# Mutating a helical minibinder against an RNA 2',3'-cyclic phosphodiesterase

A phenylalanine on a β-strand marks this binding site, offering an aromatic surface among histidines, basic side chains and an acidic loop. It belongs to the target, an RNA 2',3'-cyclic phosphodiesterase from Bacillaceae.

Target sequence: MNRRSHYFFALELPKECKRELNDWAGRAGDVYAFKSWVHPEDYHITLAFLGAAEQDKLKIALKLIEQKIAQYQPFLIEINGLGTFGQKDSPRILWADSEKSTMMQTVREMVYNACLEAGFELDTKPFVPHITLARRSKNKIEPGSITEWGSGLPRIEPCEIKNVVLYRTDTEKQPKYEPIVRFAIGK

Starting binder, 69 residues: MLSDDELFELAWSAYKAAVRAQRRKNGPKDPEVREEIQGIVEILEEEGNGHYDDLLDYLYQFLYSAEEQ

Backbone model:
């Protein structure tokens, strides 16, 4: 094995939503310099980051999610502008702000609890849904300006969320996130 | 230059340190933990060649969420 894999559960975005987000990223890239931009096929909303993930724990989490996923329904999300994480004048992450709905919170909670029951150690920070577009600003940016600039971006059509996916990283390919298991919400 | 295995071990140690710090009162603000994680983040940024981007996203959120505004 050349490199050990990292795993995370995420909500899969529709192709149309990925195209609209890629248009946002292109527009942002014309104004702001970031060291790397996420491949549009890699856009997602992370539910639980598992890291290296022990295979026995992963199998248990997958079985638990499989047993519960039919109890939920597909849902729409709205994408409402840009945000950042990192230093105020030198963001490490540029992201698209996803509205947190009751159904999104409920599905995330089911996945998160399945991972806890499987024995994963998970962070306890509040769930803040987002879609990473770019990493590591190259230049200093006036704090708050990119969020304000982003308020003028074209509206993205509401996105239908139909799948929870277990992704594995494959950094030797673009796109680098490989779907390993896909759970159709409600089925 | 660190080997692939050495980079993996550093990345894993940073992940575990961040997760465990969140379970302690004031752990995320502990200056020694934050300095350790920041040091590993810098190594992964320089030597990781994008292999640890998903972990880096998590570690950035750990390091900077308290300064979010």
């Amino acid at each position: 094995m050349n490199r050990r894999s990292h795993y995370f559960f995420a909500l899969e975005l529709p192709k149309e939503c990925k195209r609209e987000l890629n248009d946002w990223a292109g527009r942002a890239g014309d104004v702001y310099a970031f060291k790397s931009w996420v491949h549009p096929e890699d856009y997602h909303i992370t539910l639980a980051f598992l890291g290296a993930a022990e295979q026995d724990k992963l199998k248990i989490a997958l079985k638990l999610i499989e047993q519960k996923i039919a109890q939920y329904q597909p849902f729409l999300i709205e994408i409402n502008g840009l945000g950042t994480f990192g230093q105020k004048d030198s963001p490490r992450i540029l992201w698209a702000d996803s509205e947190k709905s009751t159904m999104m919170q409920t599905v995330r909670e089911m996945v998160y609890n399945a991972c806890l029951e499987a024995g994963f150690e998970l962070d306890t920070k509040p769930f803040v849904p987002h879609i990473t577009l770019a990493r590591r600003s190259k230049n200093k940016i006036e704090p708050g300006s990119i969020t304000e600039w982003g308020s003028g971006l074209p509206r993205i059509e509401p996105c239908e969320i139909k799948n929870v996916v277990l992704y594995r990283t494959d950094t030797e390919k673009q796109p680098k996130y490989e779907p390993i298991v896909r759970f159709a919400i409600g089925k | 230059m660190l080997s692939d295995d050495e980079l993996f071990e550093l990345a894993w140690s940073a992940y575990k340190a961040a997760v465990r710090a969140q379970r302690r009162k004031n752990g995320p603000k502990d200056p020694e933990v934050r300095e350790e994680i920041q040091g590993i983040v810098e190594i992964l940024e320089e030597e990781g060649n994008g292999h640890y981007d998903d972990l880096l996203d998590y570690l950035y959120q750990f390091l900077y969420s308290a300064e979010e505004q």

All structures and binding changes here came from computational prediction, and none was observed in an experiment.

That phenylalanine is target F49, and the starting binder approached it with Y15 from helix 1 and D54, L55 and Y58 from helix 3. Helix 1 also ran along the target's E121–K125 loop, while binder E45, D53 and D57 met the target's basic residues. Each candidate was made from, and compared with, the best design so far, which I'll call the reference.

## Y15→F and D53→R

Binder Y15 lay against target F49 and L50 and hydrogen-bonded to the F49 backbone. Binder D53 formed salt bridges with target R135 and K176. So, the Y15→F, D53→R candidate versus the reference: it was predicted to bind far more weakly, and both mutations were dropped.

No reliable pose emerged, so any explanation rests on chemistry. Phenylalanine lacks tyrosine's hydroxyl, and arginine put positive charge where the target was already positive. Repulsion is a plausible cause, but the blame can't be divided between the mutations.

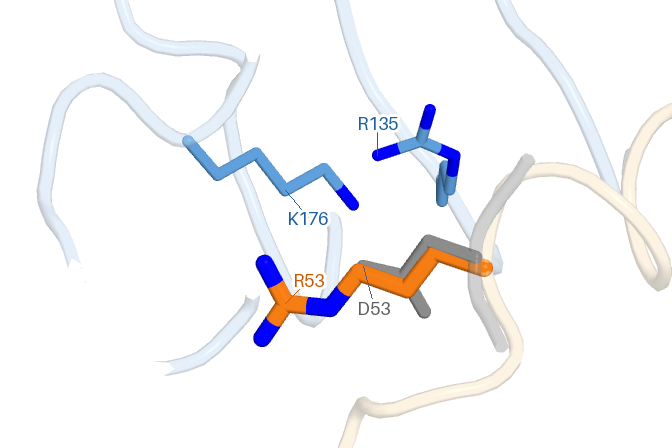
D53→R near target R135 and K176, with the old side chain in gray, the new one in orange and target residues in blue. In every panel, a dashed line is a polar contact in that particular model; the description keeps to bonds found in a majority of the models.

## L55→Y

Binder L55, in helix 3, rested on target H6 and F49. Following L55→Y, the target was predicted to be bound better than by the reference, and this candidate took its place.

The tyrosine kept those partners, reached target G51 and hydrogen-bonded to the backbone of target A52. Its ring probably did the leucine's packing job while carrying a hydroxyl out to the main chain. Elsewhere, binder D54 and Y58 gained hydrogen bonds to target Y177 and D123 respectively, though some contacts went, including binder Q22's bond to the target T124 backbone.

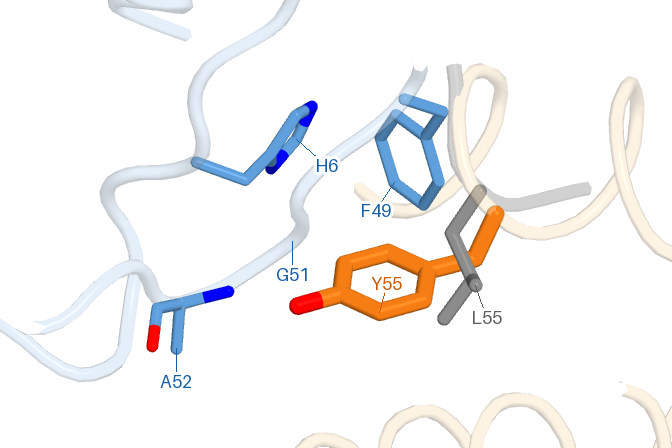
L55→Y with target H6, F49, G51 and A52.

## Q22→S

Binder Q22 leaned on target D123 and K125, and its own backbone hydrogen-bonded to target T124. When the Q22→S candidate was set against the reference, its computed binding was superior, so it became the reference, carrying Y55 along.

Serine gave up target K125, kept the other contacts and added a hydrogen bond to the T124 backbone. A short hydroxyl side chain may suit this close approach better than a long, flexible amide. Contacts also shifted farther away, so that bond may not be the whole reason.

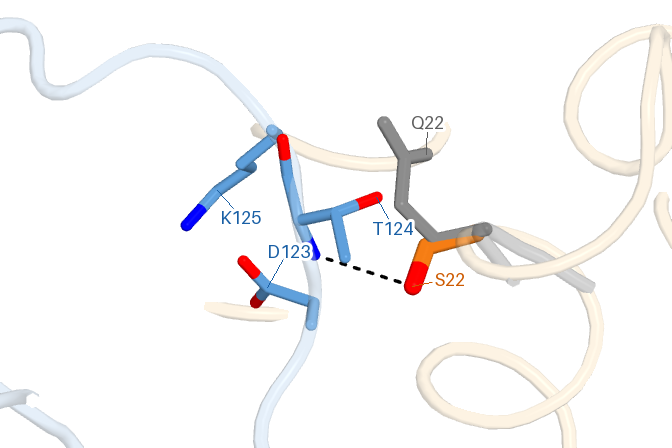
Q22→S beside target D123, T124 and K125.

## Y58→F

Binder Y58 sat against target F49 and D123 and hydrogen-bonded to the latter. With Y58→F in this binder, predicted binding stayed put, and the reference kept its tyrosine.

Phenylalanine preserved the packing without the hydrogen bond, suggesting that the ring supplied most of this position's value. A hydrogen bond can be worth little when water would satisfy its partners equally well.

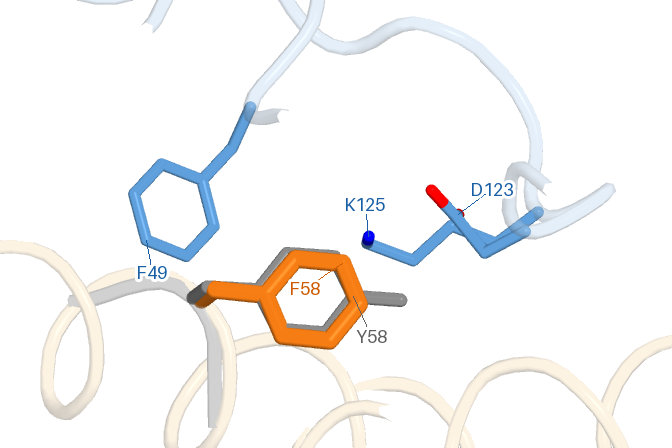
Y58→F with target F49, D123 and K125.

## F8→Y and Y15→V

Binder F8 touched target R4 and A52, while binder Y15 still covered target F49 and L50 and bonded to the F49 backbone. So, F8→Y with Y15→V versus the reference: the candidate was modelled as binding more weakly and was set aside.

Binder Y8 held only target A52, V15 held only target F49, and binder D54 no longer packed against target T169. Valine is short, cannot hydrogen-bond through its side chain and is a mediocre helix former. That makes it a reasonable suspect, although Y8 could have contributed.

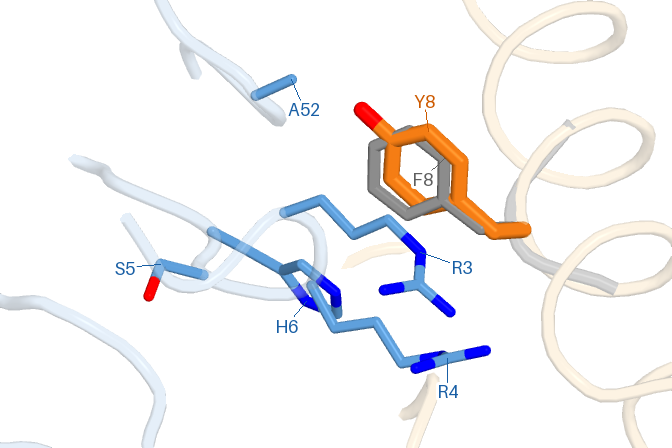
F8→Y with target R3, R4, S5, H6 and A52.

## E68→Q

Binder E68, at the end of helix 3, had no lasting contact with the target. Following E68→Q, the target was expected to be bound about as well as by the reference, which stayed in place.

Glutamine found no steady partner either, although binder Y58 picked up target K125. The negative charge here apparently mattered little.

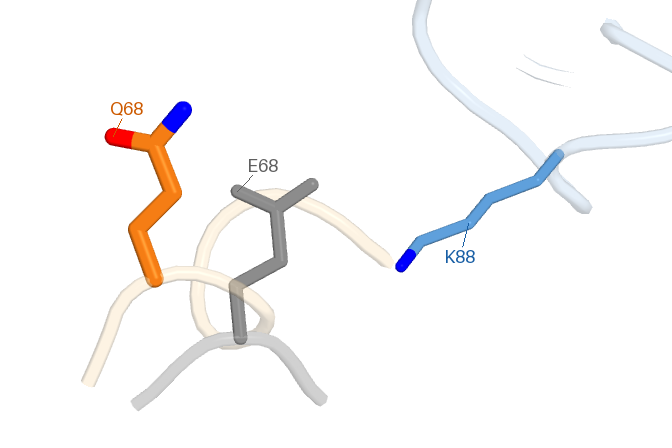
E68→Q with target K88.

## Y15→K and Y60→L

This pair replaced binder Y15, with its packing on target F49 and L50 and its bond to the F49 backbone, and binder Y60, which lay on target R92 and I93. Set against the reference, the Y15→K, Y60→L candidate had superior predicted binding. Both mutations were carried forward, joining S22 and Y55.

K15 still lay on target F49 but hydrogen-bonded to the backbone of target E121, and L60 kept the old tyrosine's partners. Binder D54 gained packing against target F8 and Y177, as did binder D57 against target T132.

Like tyrosine, lysine offers a nonpolar stretch ending in a hydrogen-bond donor, whereas phenylalanine and valine lack the donor. That could explain the pattern at position 15. However, each substitution there came with a second mutation, and this gain could belong to K15, L60 or both.

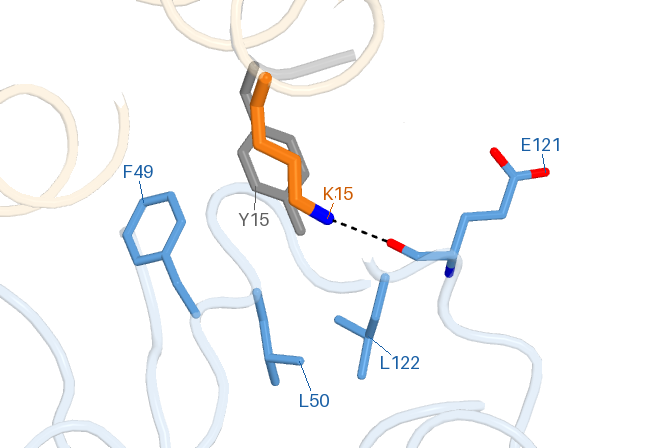
Y15→K with target F49, L50, E121 and L122.

## H51→K

Binder H51, at the start of helix 3, made both packing contacts and hydrogen bonds with target R3 and T171. When H51→K was made, computed binding held steady, and the mutation wasn't kept.

Lysine retained only the packing against T171. Meanwhile, binder D4 gained a salt bridge to target R4 and binder Q61 lost target K125. Either the changes offset each other or the histidine's bonds were worth little.

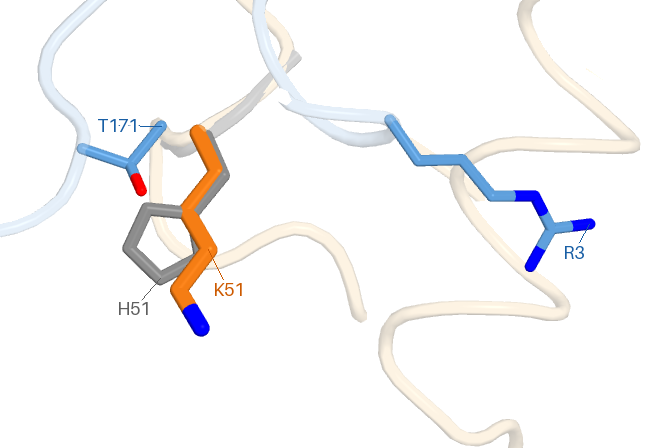
H51→K with target R3 and T171.

## R23→Y

Binder R23 hydrogen-bonded to the backbone of target L122. So, R23→Y versus the reference: they were predicted to bind about the same, and arginine stayed.

Tyrosine also bonded to that backbone and added packing against target T124, which binder S22 engaged more fully too. Either donor could apparently serve, and the added contacts brought no evident benefit.

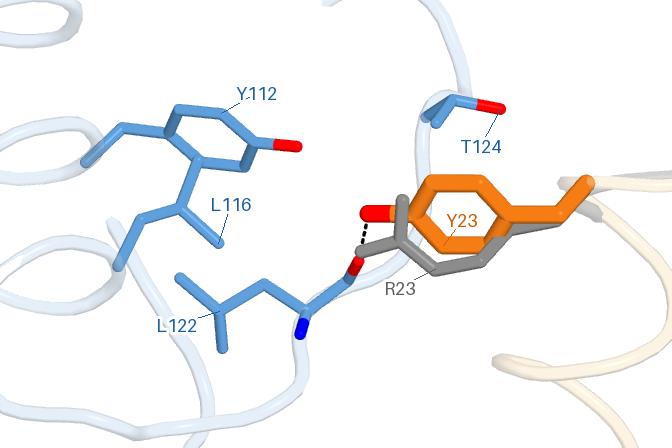
R23→Y with target Y112, L116, L122 and T124.

## W12→E and Y58→F

Binder W12 covered target G51 and A52, and binder Y58 touched target F49 and D123, with a hydrogen bond to D123. Following W12→E and Y58→F, the target was predicted to be bound about as well as before. Neither was adopted.

E12 lost target G51 but stayed against A52 and hydrogen-bonded to its backbone, perhaps making up for the missing indole. F58 again kept its packing alone. Binder K15 switched its hydrogen bond from the backbone of target E121 to that of L50.

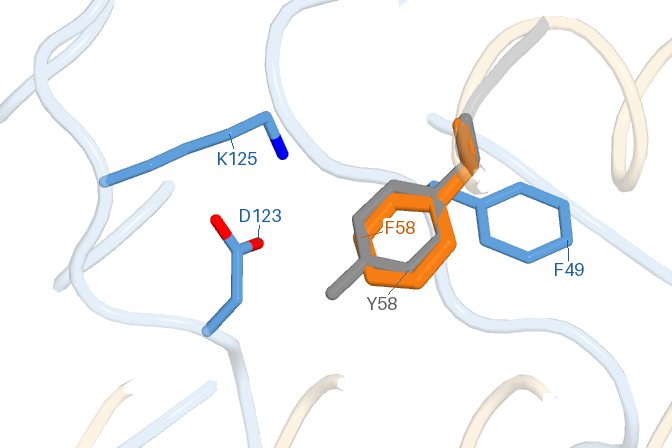
Y58→F, from the paired mutation, with target F49, D123 and K125.

## E68→F

Here an aromatic ring replaced binder E68, which had no steady partner. The E68→F candidate was set against the reference, and its modelled binding was essentially indistinguishable, so glutamate remained.

F68 reached target K125, and neighboring binder E67 touched target P126. Helix ends often fray, which may have limited what these peripheral contacts were worth.

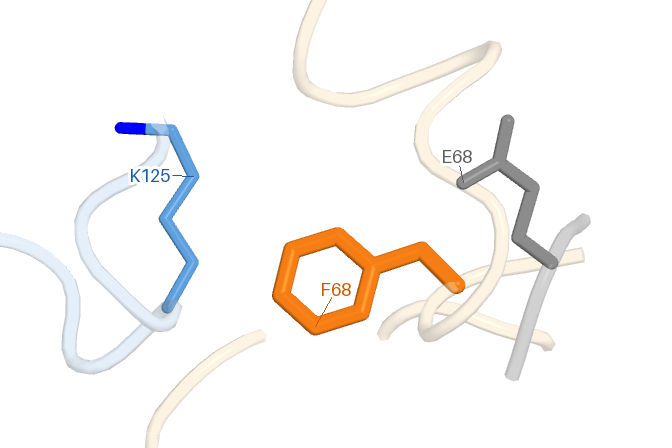
E68→F near target K125, with the old binder laid onto the new pose.

## D4→E and E68→F

Binder D4 lay against target R3 and formed a salt bridge with it, while binder E68 was unengaged. With D4→E and E68→F together, predicted binding stayed level and the reference was unchanged.

E4 made no lasting contact despite keeping the charge, and F68 again met target K125. Binder Y55 also lost its bond to the target A52 backbone, a caution against crediting that bond alone for the earlier predicted gain from L55→Y.

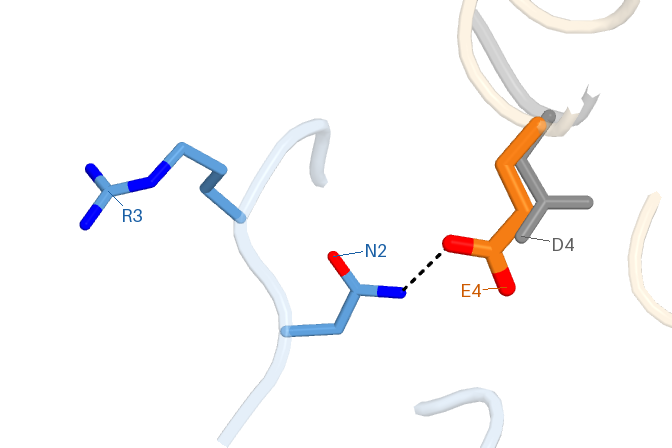
D4→E with target N2 and R3.

## D4→E and H51→K

Both original binder residues engaged target R3, D4 through a salt bridge and H51 through a hydrogen bond, and H51 also bonded to target T171. So, D4→E with H51→K versus the reference: computed binding was about equal, and the pair was left behind.

Neither new residue held target R3. K51 rested on target T171 and formed a salt bridge with target E172. The contacts with R3 therefore looked dispensable, or at least replaceable.

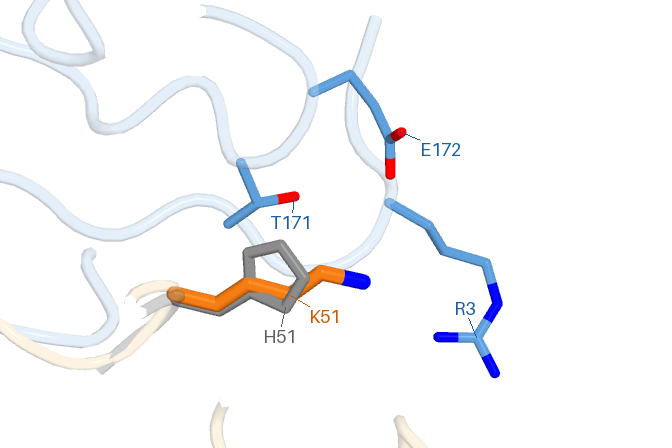
H51→K with target R3, T171 and E172.

## P28→N and E68→F

Neither binder P28, in a loop, nor binder E68 touched the target consistently. Following P28→N and E68→F, the target was expected to be bound much as it was by the reference, so neither was retained.

Both new residues also lacked steady contacts. That F68 missed target K125 this time suggests its earlier contact was marginal.

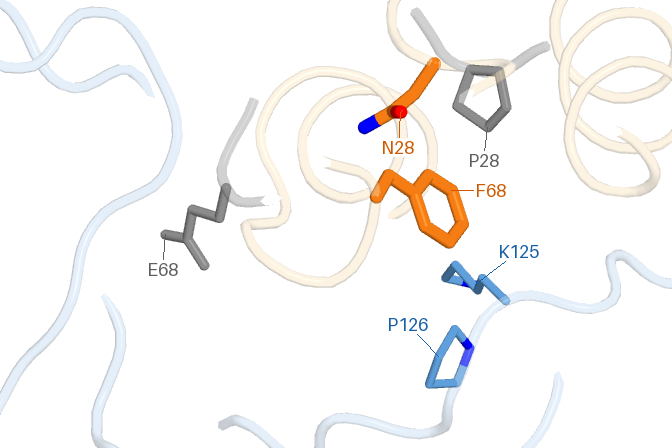
E68→F and P28→N with target K125 and P126, the old binder laid onto the new pose.

## S65→G

Binder S65, late in helix 3, only grazed target F85. Set against the reference, the S65→G candidate showed no clear difference in predicted binding, and serine stayed.

Glycine brushed F85 just as lightly. The hydroxyl seemed unnecessary, and any cost to the helix didn't show in the result.

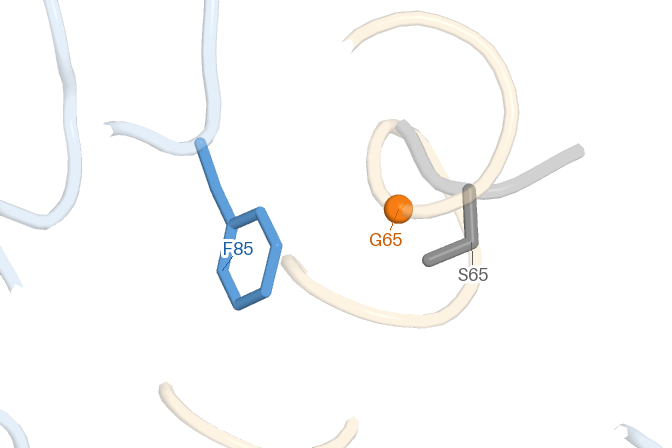
S65→G beside target F85.

## The final design: Y15→K, Q22→S, L55→Y and Y60→L

The best design overall was the reference established by Y15→K and Y60→L. It was predicted to bind far better than the starting binder, with a confidently modelled interface.

Final sequence: MLSDDELFELAWSAKKAAVRASRRKNGPKDPEVREEIQGIVEILEEEGNGHYDDYLDYLLQFLYSAEEQ

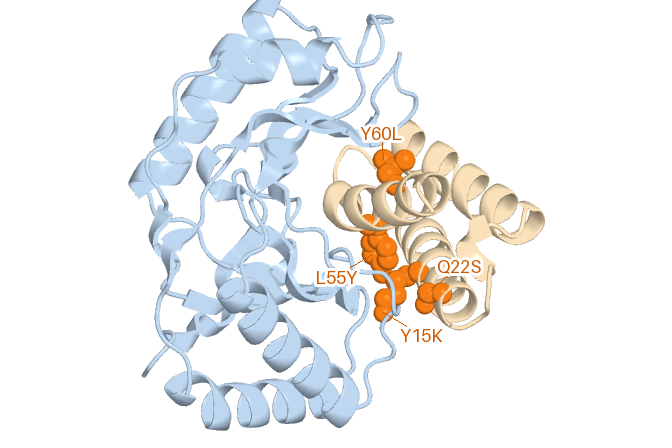
The whole final complex, with the target in pale blue, the binder in pale orange and side chains that differ from the start as orange spheres.

## What this target wants

The predictions favored surrounding target F49 with side chains that combine nonpolar surface with a polar tip. Tyrosine at binder position 55 was the clearest case. Position 15 appeared to suit a long hydrogen-bond donor, though lysine was only tested alongside L60, which lay on target R92 and I93. At binder position 58, an aromatic ring was enough. Along the target's E121–K125 loop, the predictions preferred serine to glutamine at binder position 22 and accepted arginine or tyrosine at 23.

The best design also kept acids facing the target's basic residues: binder E45 with target R92, D53 with target R135 and K176, and D57 with target R135. Binder D54 hydrogen-bonded to target H6 and T169, while binder Q61 and Y64 covered target F85. None of these was mutated alone, so their importance is inferred mainly from the modelled structure.

On these predictions, I'd avoid positive charge at binder position 53 and purely nonpolar residues at 15, remembering that both warnings came from paired mutations. The substitutions tried at binder positions 4, 12, 28, 51, 65 and 68 were tolerated but offered no predicted gain. What the predictions favored was close packing around target F49, donors within reach of the target's backbone, and acidic partners for its basic patch.